# A minibinder on the strand edge of a Vibrionaceae N-acetyltransferase

The binder covers a surface formed by the first β-strand of an N-acetyltransferase from Vibrionaceae, a neighbouring helix and the loop leading into that helix. This surface offers backbone groups for strand pairing, a hydrophobic patch and several acidic side chains.

Target sequence: MEIEYKVNHPITVNQYITLVNKSALSEHRPTDNEATVKGMLENSNLIVTAWVDDQLVGIARSMTDFHYCCYLSDLAVDESVQSMGIDKYLILVTAESMVDGCKIVLLSDQKEGGYYSKMGFKEQNRAWVLTDISELVLP

Starting sequence of the 63-residue binder: GPLEFEAPAEKVRRVVELFKKDYGIYEFVLHKFGNRHIVIFLKEYSLEELREFYYYIKERIDQ

The predicted pose of the binder on its target:
Amino acid sequence: MEIEYKVNHPITVNQYITLVNKSALSEHRPTDNEATVKGMLENSNLIVTAWVDDQLVGIARSMTDFHYCCYLSDLAVDESVQSMGIDKYLILVTAESMVDGCKIVLLSDQKEGGYYSKMGFKEQNRAWVLTDISELVLP
Amino acid sequence: GPLEFEAPAEKVRRVVELFKKDYGIYEFVLHKFGNRHIVIFLKEYSLEELREFYYYIKERIDQ
Repeated sequence: MEIEYKVNHPITVNQYITLVNKSALSEHRPTDNEATVKGMLENSNLIVTAWVDDQLVGIARSMTDFHYCCYLSDLAVDESVQSMGIDKYLILVTAESMVDGCKIVLLSDQKEGGYYSKMGFKEQNRAWVLTDISELVLP
Repeated sequence: GPLEFEAPAEKVRRVVELFKKDYGIYEFVLHKFGNRHIVIFLKEYSLEELREFYYYIKERIDQ
């Protein structure tokens, strides 16, 4: 089997939705909202894709400054080609597309912590999220 | 583990086809990143065997 990796190669909204719906990420992304998906794809500046023949089988979608911090928002691999290291090579190509020492940051489901730890990520328990702007405390 | 090569994709593909025929080994995945190629075998091989496979492929892509 031959797997080709591409950096910032254009993909369509339908290609993204098809891949995500065949992956473990399907429950965690708004694939029924095409306008939101279009916004995600258009405003992410580092997208690494994996292909078998002309079929999209993997994605690492990031927003990054290339020098200090990269937020890895999606990591998805088609269930039919899992356990072939595609997820690790997607992250490797993401890291290689940036300056040495640029941090890759992600938010995982709690049950995914073992997966990322085995991959070499260090758990950080100092993350803060504002989920609703109405909760912002103003003077 | 993995074997890594830097060469034009067409040449690597042709040499990997020769490798498959000469060794009868088909159980591997080829990861392609432009001209960078990584071969990962799905079976275990000794370091000596992996070195032999590396030099077989490397010599032929350097020709």

The binder's second strand pairs with the target's strand, Met1 to Tyr5. Side chains from its second and third strands cover target Ile3, Tyr5, Tyr89 and Val93, while its basic residues meet target Glu2, Glu4 and Glu96. All structures and mutation effects described here come from computation rather than measurement. Each design is compared with its parent, the best design up to that point.

## Lys32Glu

Lys32Glu is predicted to be very harmful. In the parent, binder Lys32 forms backbone hydrogen bonds with target Ile3 and Tyr5, and salt bridges with target Glu2 and Glu4. With glutamate there, the binder has no reliable placement, probably because repulsion replaces attraction beside the paired strands.

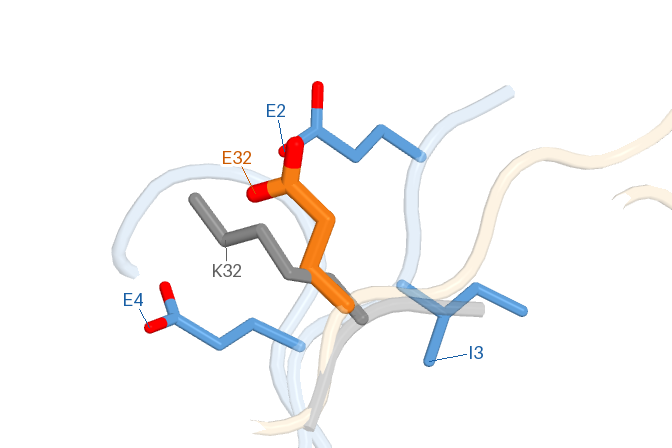
Lys32Glu is overlaid on the parent's pose, with the old side chain gray, the new one orange and target Glu2, Ile3 and Glu4 blue. Throughout, dashed lines are the polar contacts of just the one model drawn; only those that persist from model to model count as bonds in the text.

## Ile40Thr

The prediction for Ile40Thr is also one of severe harm. Binder Ile40, on the third strand, rests against target Tyr89, and the mutant yields no convincing complex. Threonine keeps the β-branch but is smaller and more polar, which this parent apparently cannot accommodate.

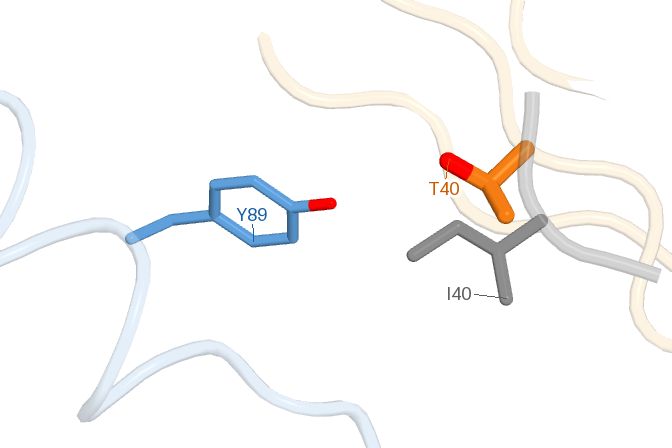
Ile40Thr is superimposed on the parent's pose beside target Tyr89.

## Arg36Asn

Arg36Asn is expected to be harmful. Arginine reaches from the binder's third strand to form a salt bridge with target Glu96, whereas the short, neutral asparagine finds no lasting partner. Binder Lys32 also loses its bridge to target Glu4, and binder Phe33 trades target Tyr89 for Val7. A new backbone hydrogen bond between binder Phe28 and target Met1 seems insufficient compensation.

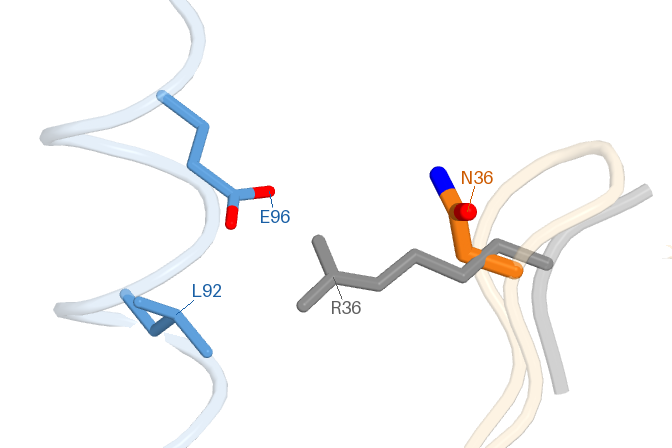
Arg36Asn is shown with target Leu92 and Glu96.

## Leu30Tyr

On the second strand, Leu30Tyr is predicted to do harm. Either residue bonds through its backbone to target Met1 and Ile3 and lies against target Glu2. Elsewhere, the binder's own Glu4 gains a hydrogen bond to target Tyr89, but binder Arg13 loses its salt bridge to target Glu2. The larger ring may disturb that charge pair.

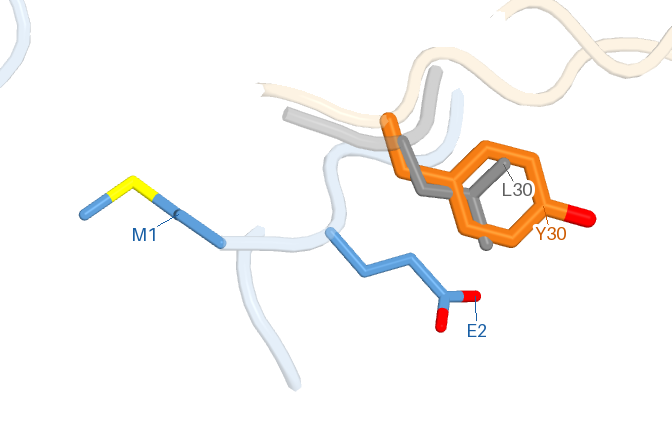
Leu30Tyr appears beside target Met1 and Glu2.

## Ile38Phe

Ile38Phe is predicted to be harmless but brings no gain, so the parent stays. Both side chains contact target Tyr89 from the third strand, suggesting room for either hydrophobic shape. Binder His31 picks up contact with target Ile86, while binder Phe33 loses its contact with Tyr89.

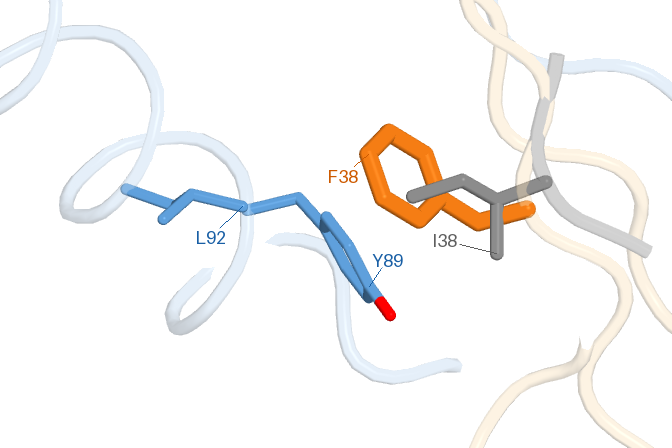
Ile38Phe is drawn with target Tyr89 and Leu92.

## Phe33Ala+Arg36Met

Together, Phe33Ala+Arg36Met are predicted to be very harmful. The parent's Phe33 covers target Tyr5, Tyr89 and Val93, and its Arg36 pairs with target Glu96. Without the ring and the charge, no dependable binding arrangement emerges. Both losses plausibly matter, but this design cannot separate them.

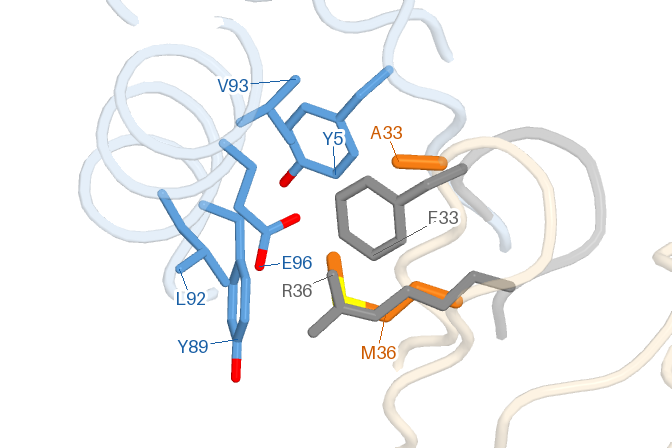
Phe33Ala+Arg36Met is shown with target Tyr5, Tyr89, Leu92, Val93 and Glu96.

## Phe33Ile

Phe33Ile is predicted to be helpful, and this design becomes the parent. Isoleucine retains the second strand's contacts with target Tyr5 and Val93 but gives up Tyr89, and binder Lys32 loses its salt bridge to target Glu2. These losses do not explain the gain. A β-branched residue may suit the strand better while remaining large enough to cover the patch.

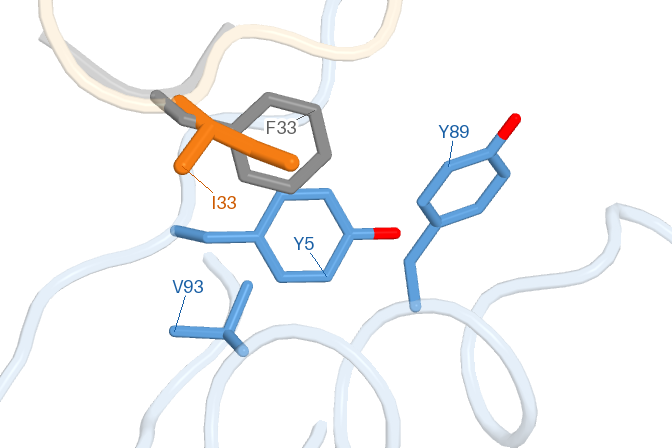
Phe33Ile is seen with target Tyr5, Tyr89 and Val93.

## Ile40Thr on the Phe33Ile parent

In the new parent, Ile40Thr is again predicted to be very harmful. Where binder Ile40 leans on target Tyr89, threonine leaves the whole complex poorly defined. Isoleucine at binder position 33 evidently does not make up for the smaller, more polar side chain.

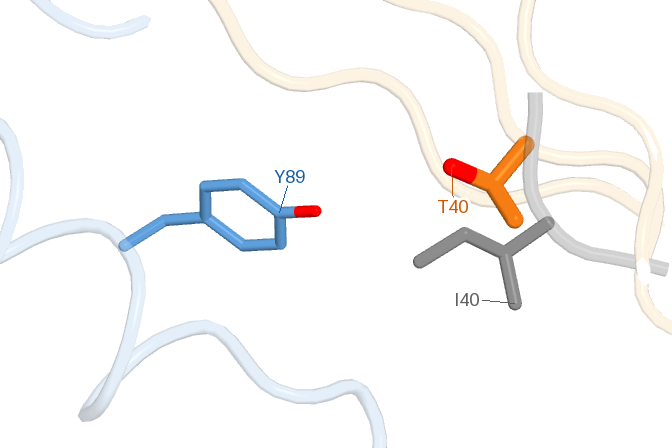
Ile40Thr is laid onto the Phe33Ile parent's pose next to target Tyr89.

## Phe28Leu

The modelled effect of Phe28Leu is neutral, and the parent is kept. Both residues only graze target Met1 from the second strand, which may be why the ring is dispensable. Binder Arg13 gains packing against target Glu2, without evident benefit.

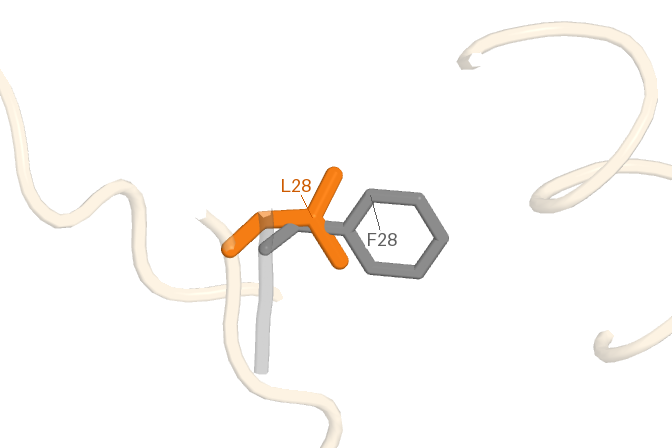
Phe28Leu is shown with no target residue near enough to draw.

## Arg14Lys+Phe53Met

Arg14Lys+Phe53Met is predicted to be harmful. These positions lie in the binder's first and second helices, respectively, and neither holds a steady contact with the target before or after. The cause might lie in the binder's own fold, and it cannot be assigned to either mutation.

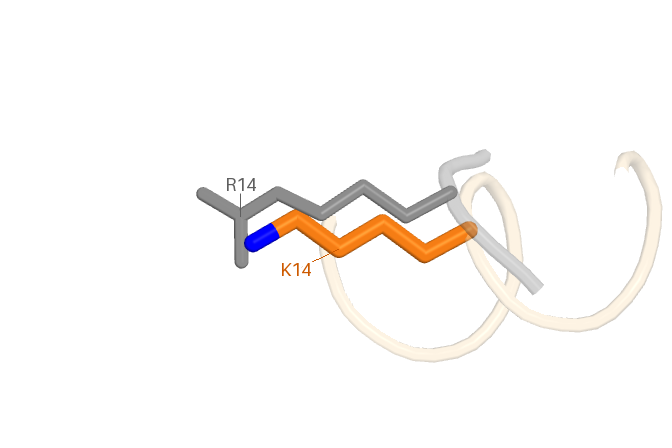
Arg14Lys appears without any target residue in drawing range.

## His37Phe

His37Phe is expected to be helpful and is carried forward with Phe33Ile. Neither histidine nor phenylalanine at this third-strand position engages the target consistently, so the contacts offer no explanation. Phenylalanine may improve packing within the binder and steady the strand that presents its Arg36 and Ile38.

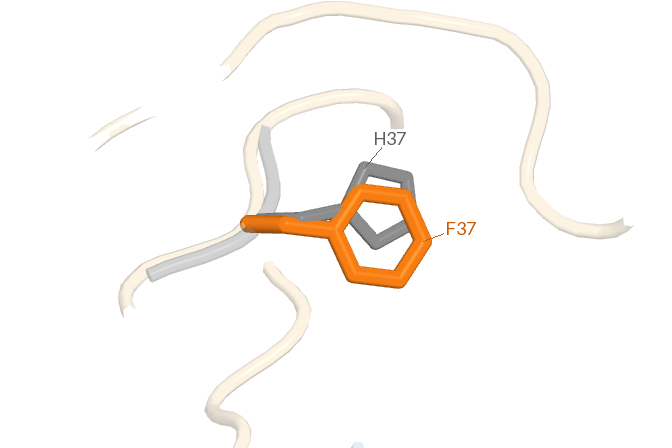
His37Phe is pictured with no target residue close enough to include.

## Arg36Pro

Severe harm is predicted for Arg36Pro. The parent's Arg36 forms a salt bridge with target Glu96, and the mutant cannot be placed with confidence. Proline removes the charge, as asparagine does, but also restricts the backbone and lacks an amide hydrogen. Distortion of the third strand could account for the larger penalty.

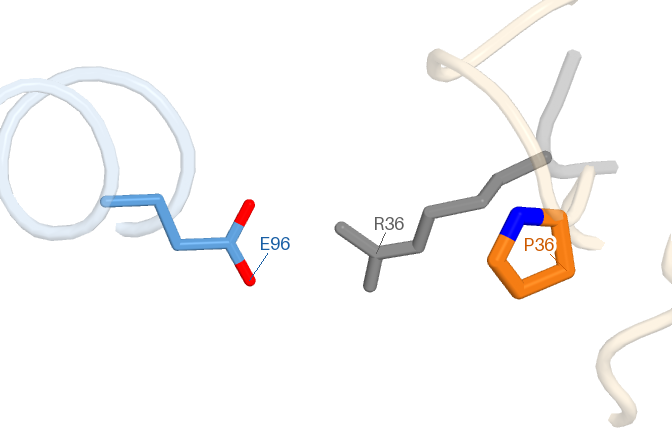
Arg36Pro is overlaid on the parent's pose near target Glu96.

## Phe28Leu+Ile40Thr

The combination Phe28Leu+Ile40Thr is predicted to be helpful, and both mutations enter the parent. Binder Leu28 only brushes target Met1, as phenylalanine does, and Thr40 now takes over isoleucine's contact with target Tyr89. Binder Arg13 gains packing against target Glu2, while binder His31 loses a hydrogen bond to the backbone of target Met84.

These small shifts do not explain why a twice-damaging mutation is now accommodated. Threonine's effect appears to depend on binder Leu28, Phe37 or both, and neither new mutation can take the credit alone.

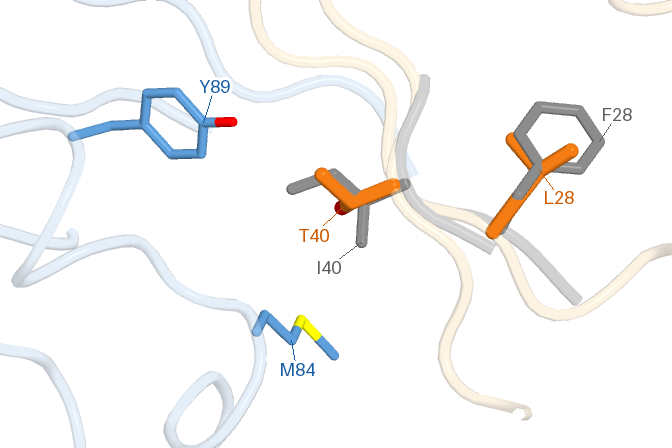
Phe28Leu+Ile40Thr is shown with target Met84 and Tyr89.

## Val15Ala

In the first helix, Val15Ala is predicted to be harmless, though it is not retained. Neither side chain has a persistent target contact. Binder Arg13 loses its packing against target Glu2 but keeps the salt bridge, suggesting that this packing matters little.

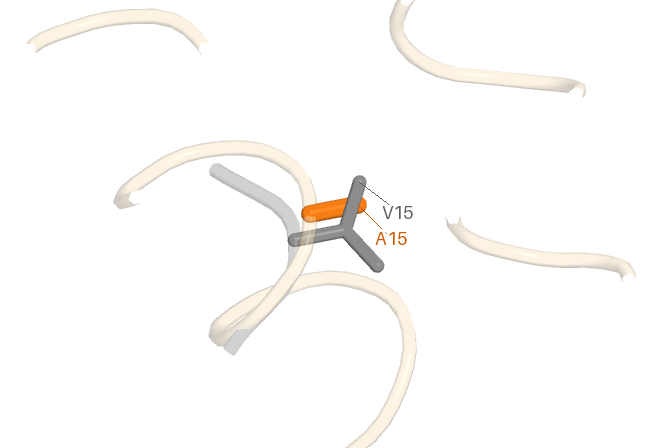
Val15Ala is displayed with no target residue within drawing distance.

## Leu28Ile

Leu28Ile makes essentially no predicted difference, so leucine stays. In place of a glancing contact with target Met1, binder residue 28 now forms a backbone hydrogen bond to it. Extra pairing at the target's chain end, where strands often fray, may be worth little.

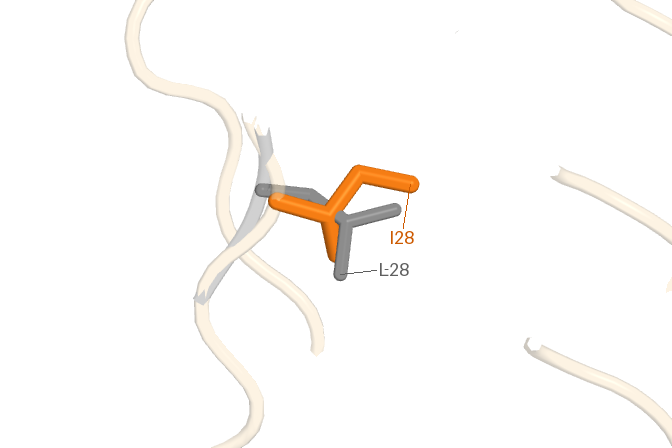
Leu28Ile is shown, with the target's residues too distant to draw.

## Leu42Tyr

Leu42Tyr is predicted to be harmful. Leucine in this binder loop lightly touches target Ser83 and Met84, whereas tyrosine skims only Met84. So marginal a change hardly explains the result, although the larger ring may fit the loop less well.

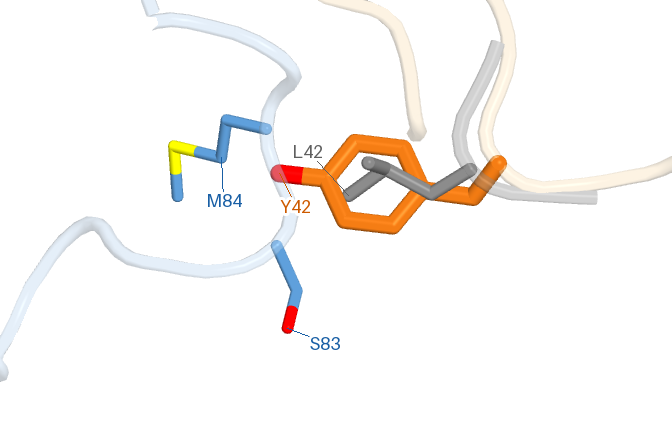
Leu42Tyr is drawn beside target Ser83 and Met84.

## Arg13Lys

For Arg13Lys, the expected effect is harmful. Both residues reach from the first helix to lie against target Glu2 and form a salt bridge with it, so no lost contact accounts for the difference. Arginine's longer reach and broad guanidinium group may provide better hydrogen-bond geometry.

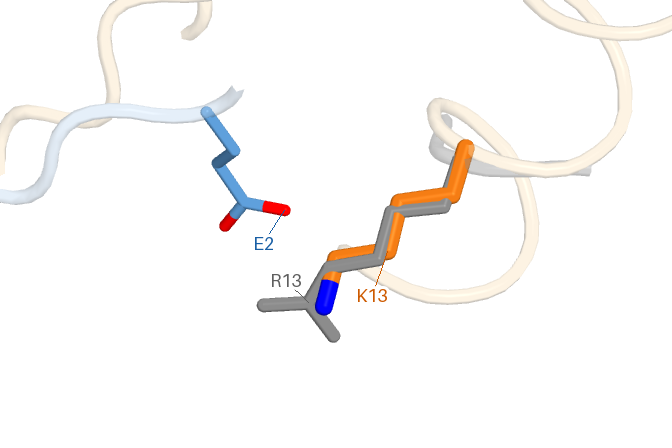
Arg13Lys appears with target Glu2.

## Phe28Leu+Phe33Ile+His37Phe+Ile40Thr

The best design overall carries these four mutations. It is predicted to be far better than the start, and its interface is modelled with confidence.

Final sequence: GPLEFEAPAEKVRRVVELFKKDYGIYELVLHKIGNRFIVTFLKEYSLEELREFYYYIKERIDQ

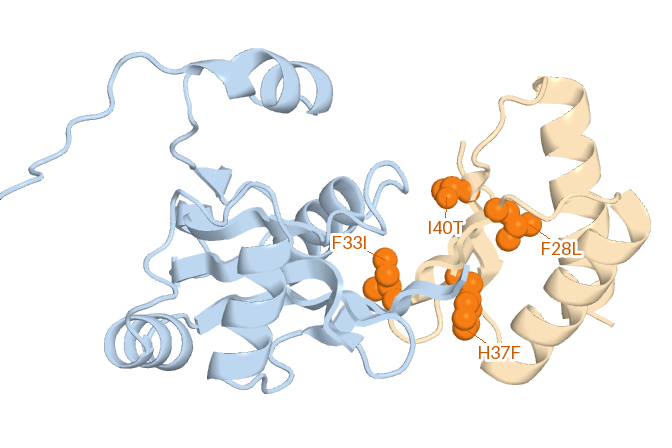
The final complex shows the target in pale blue and the binder in pale orange, with side chains that differ from the start as orange spheres.

## What this target wants from a binder

The predictions favor a strand that pairs with the target's edge, with binder residues 30 and 32 bonding to the backbone of target Met1, Ile3 and Tyr5. Around it they favor positive charges: binder Arg13 for target Glu2, Lys32 for target Glu4 and Arg36 for target Glu96.

Over the hydrophobic patch, the preferred side chains are mostly compact and branched. Binder Val29 covers target Ile3 and Met84, Ile33 covers target Tyr5 and Val93, and Ile38 meets target Tyr89, where phenylalanine also serves. Binder His31 lies against both tyrosines and hydrogen-bonds to target Tyr5. Binder position 40 also contacts target Tyr89, but threonine succeeds there only in the company of Leu28 and Phe37 among the backgrounds tried. Away from the interface, phenylalanine is favored at binder position 37.

The predictions argue against an acid at binder position 32, asparagine or proline at 36, tyrosine at 30 or 42, lysine at 13, and the pairs Phe33Ala+Arg36Met and Arg14Lys+Phe53Met. They also favor judging each mutation within its own sequence, since neither added contacts nor an outcome in one parent reliably foretells the result in another.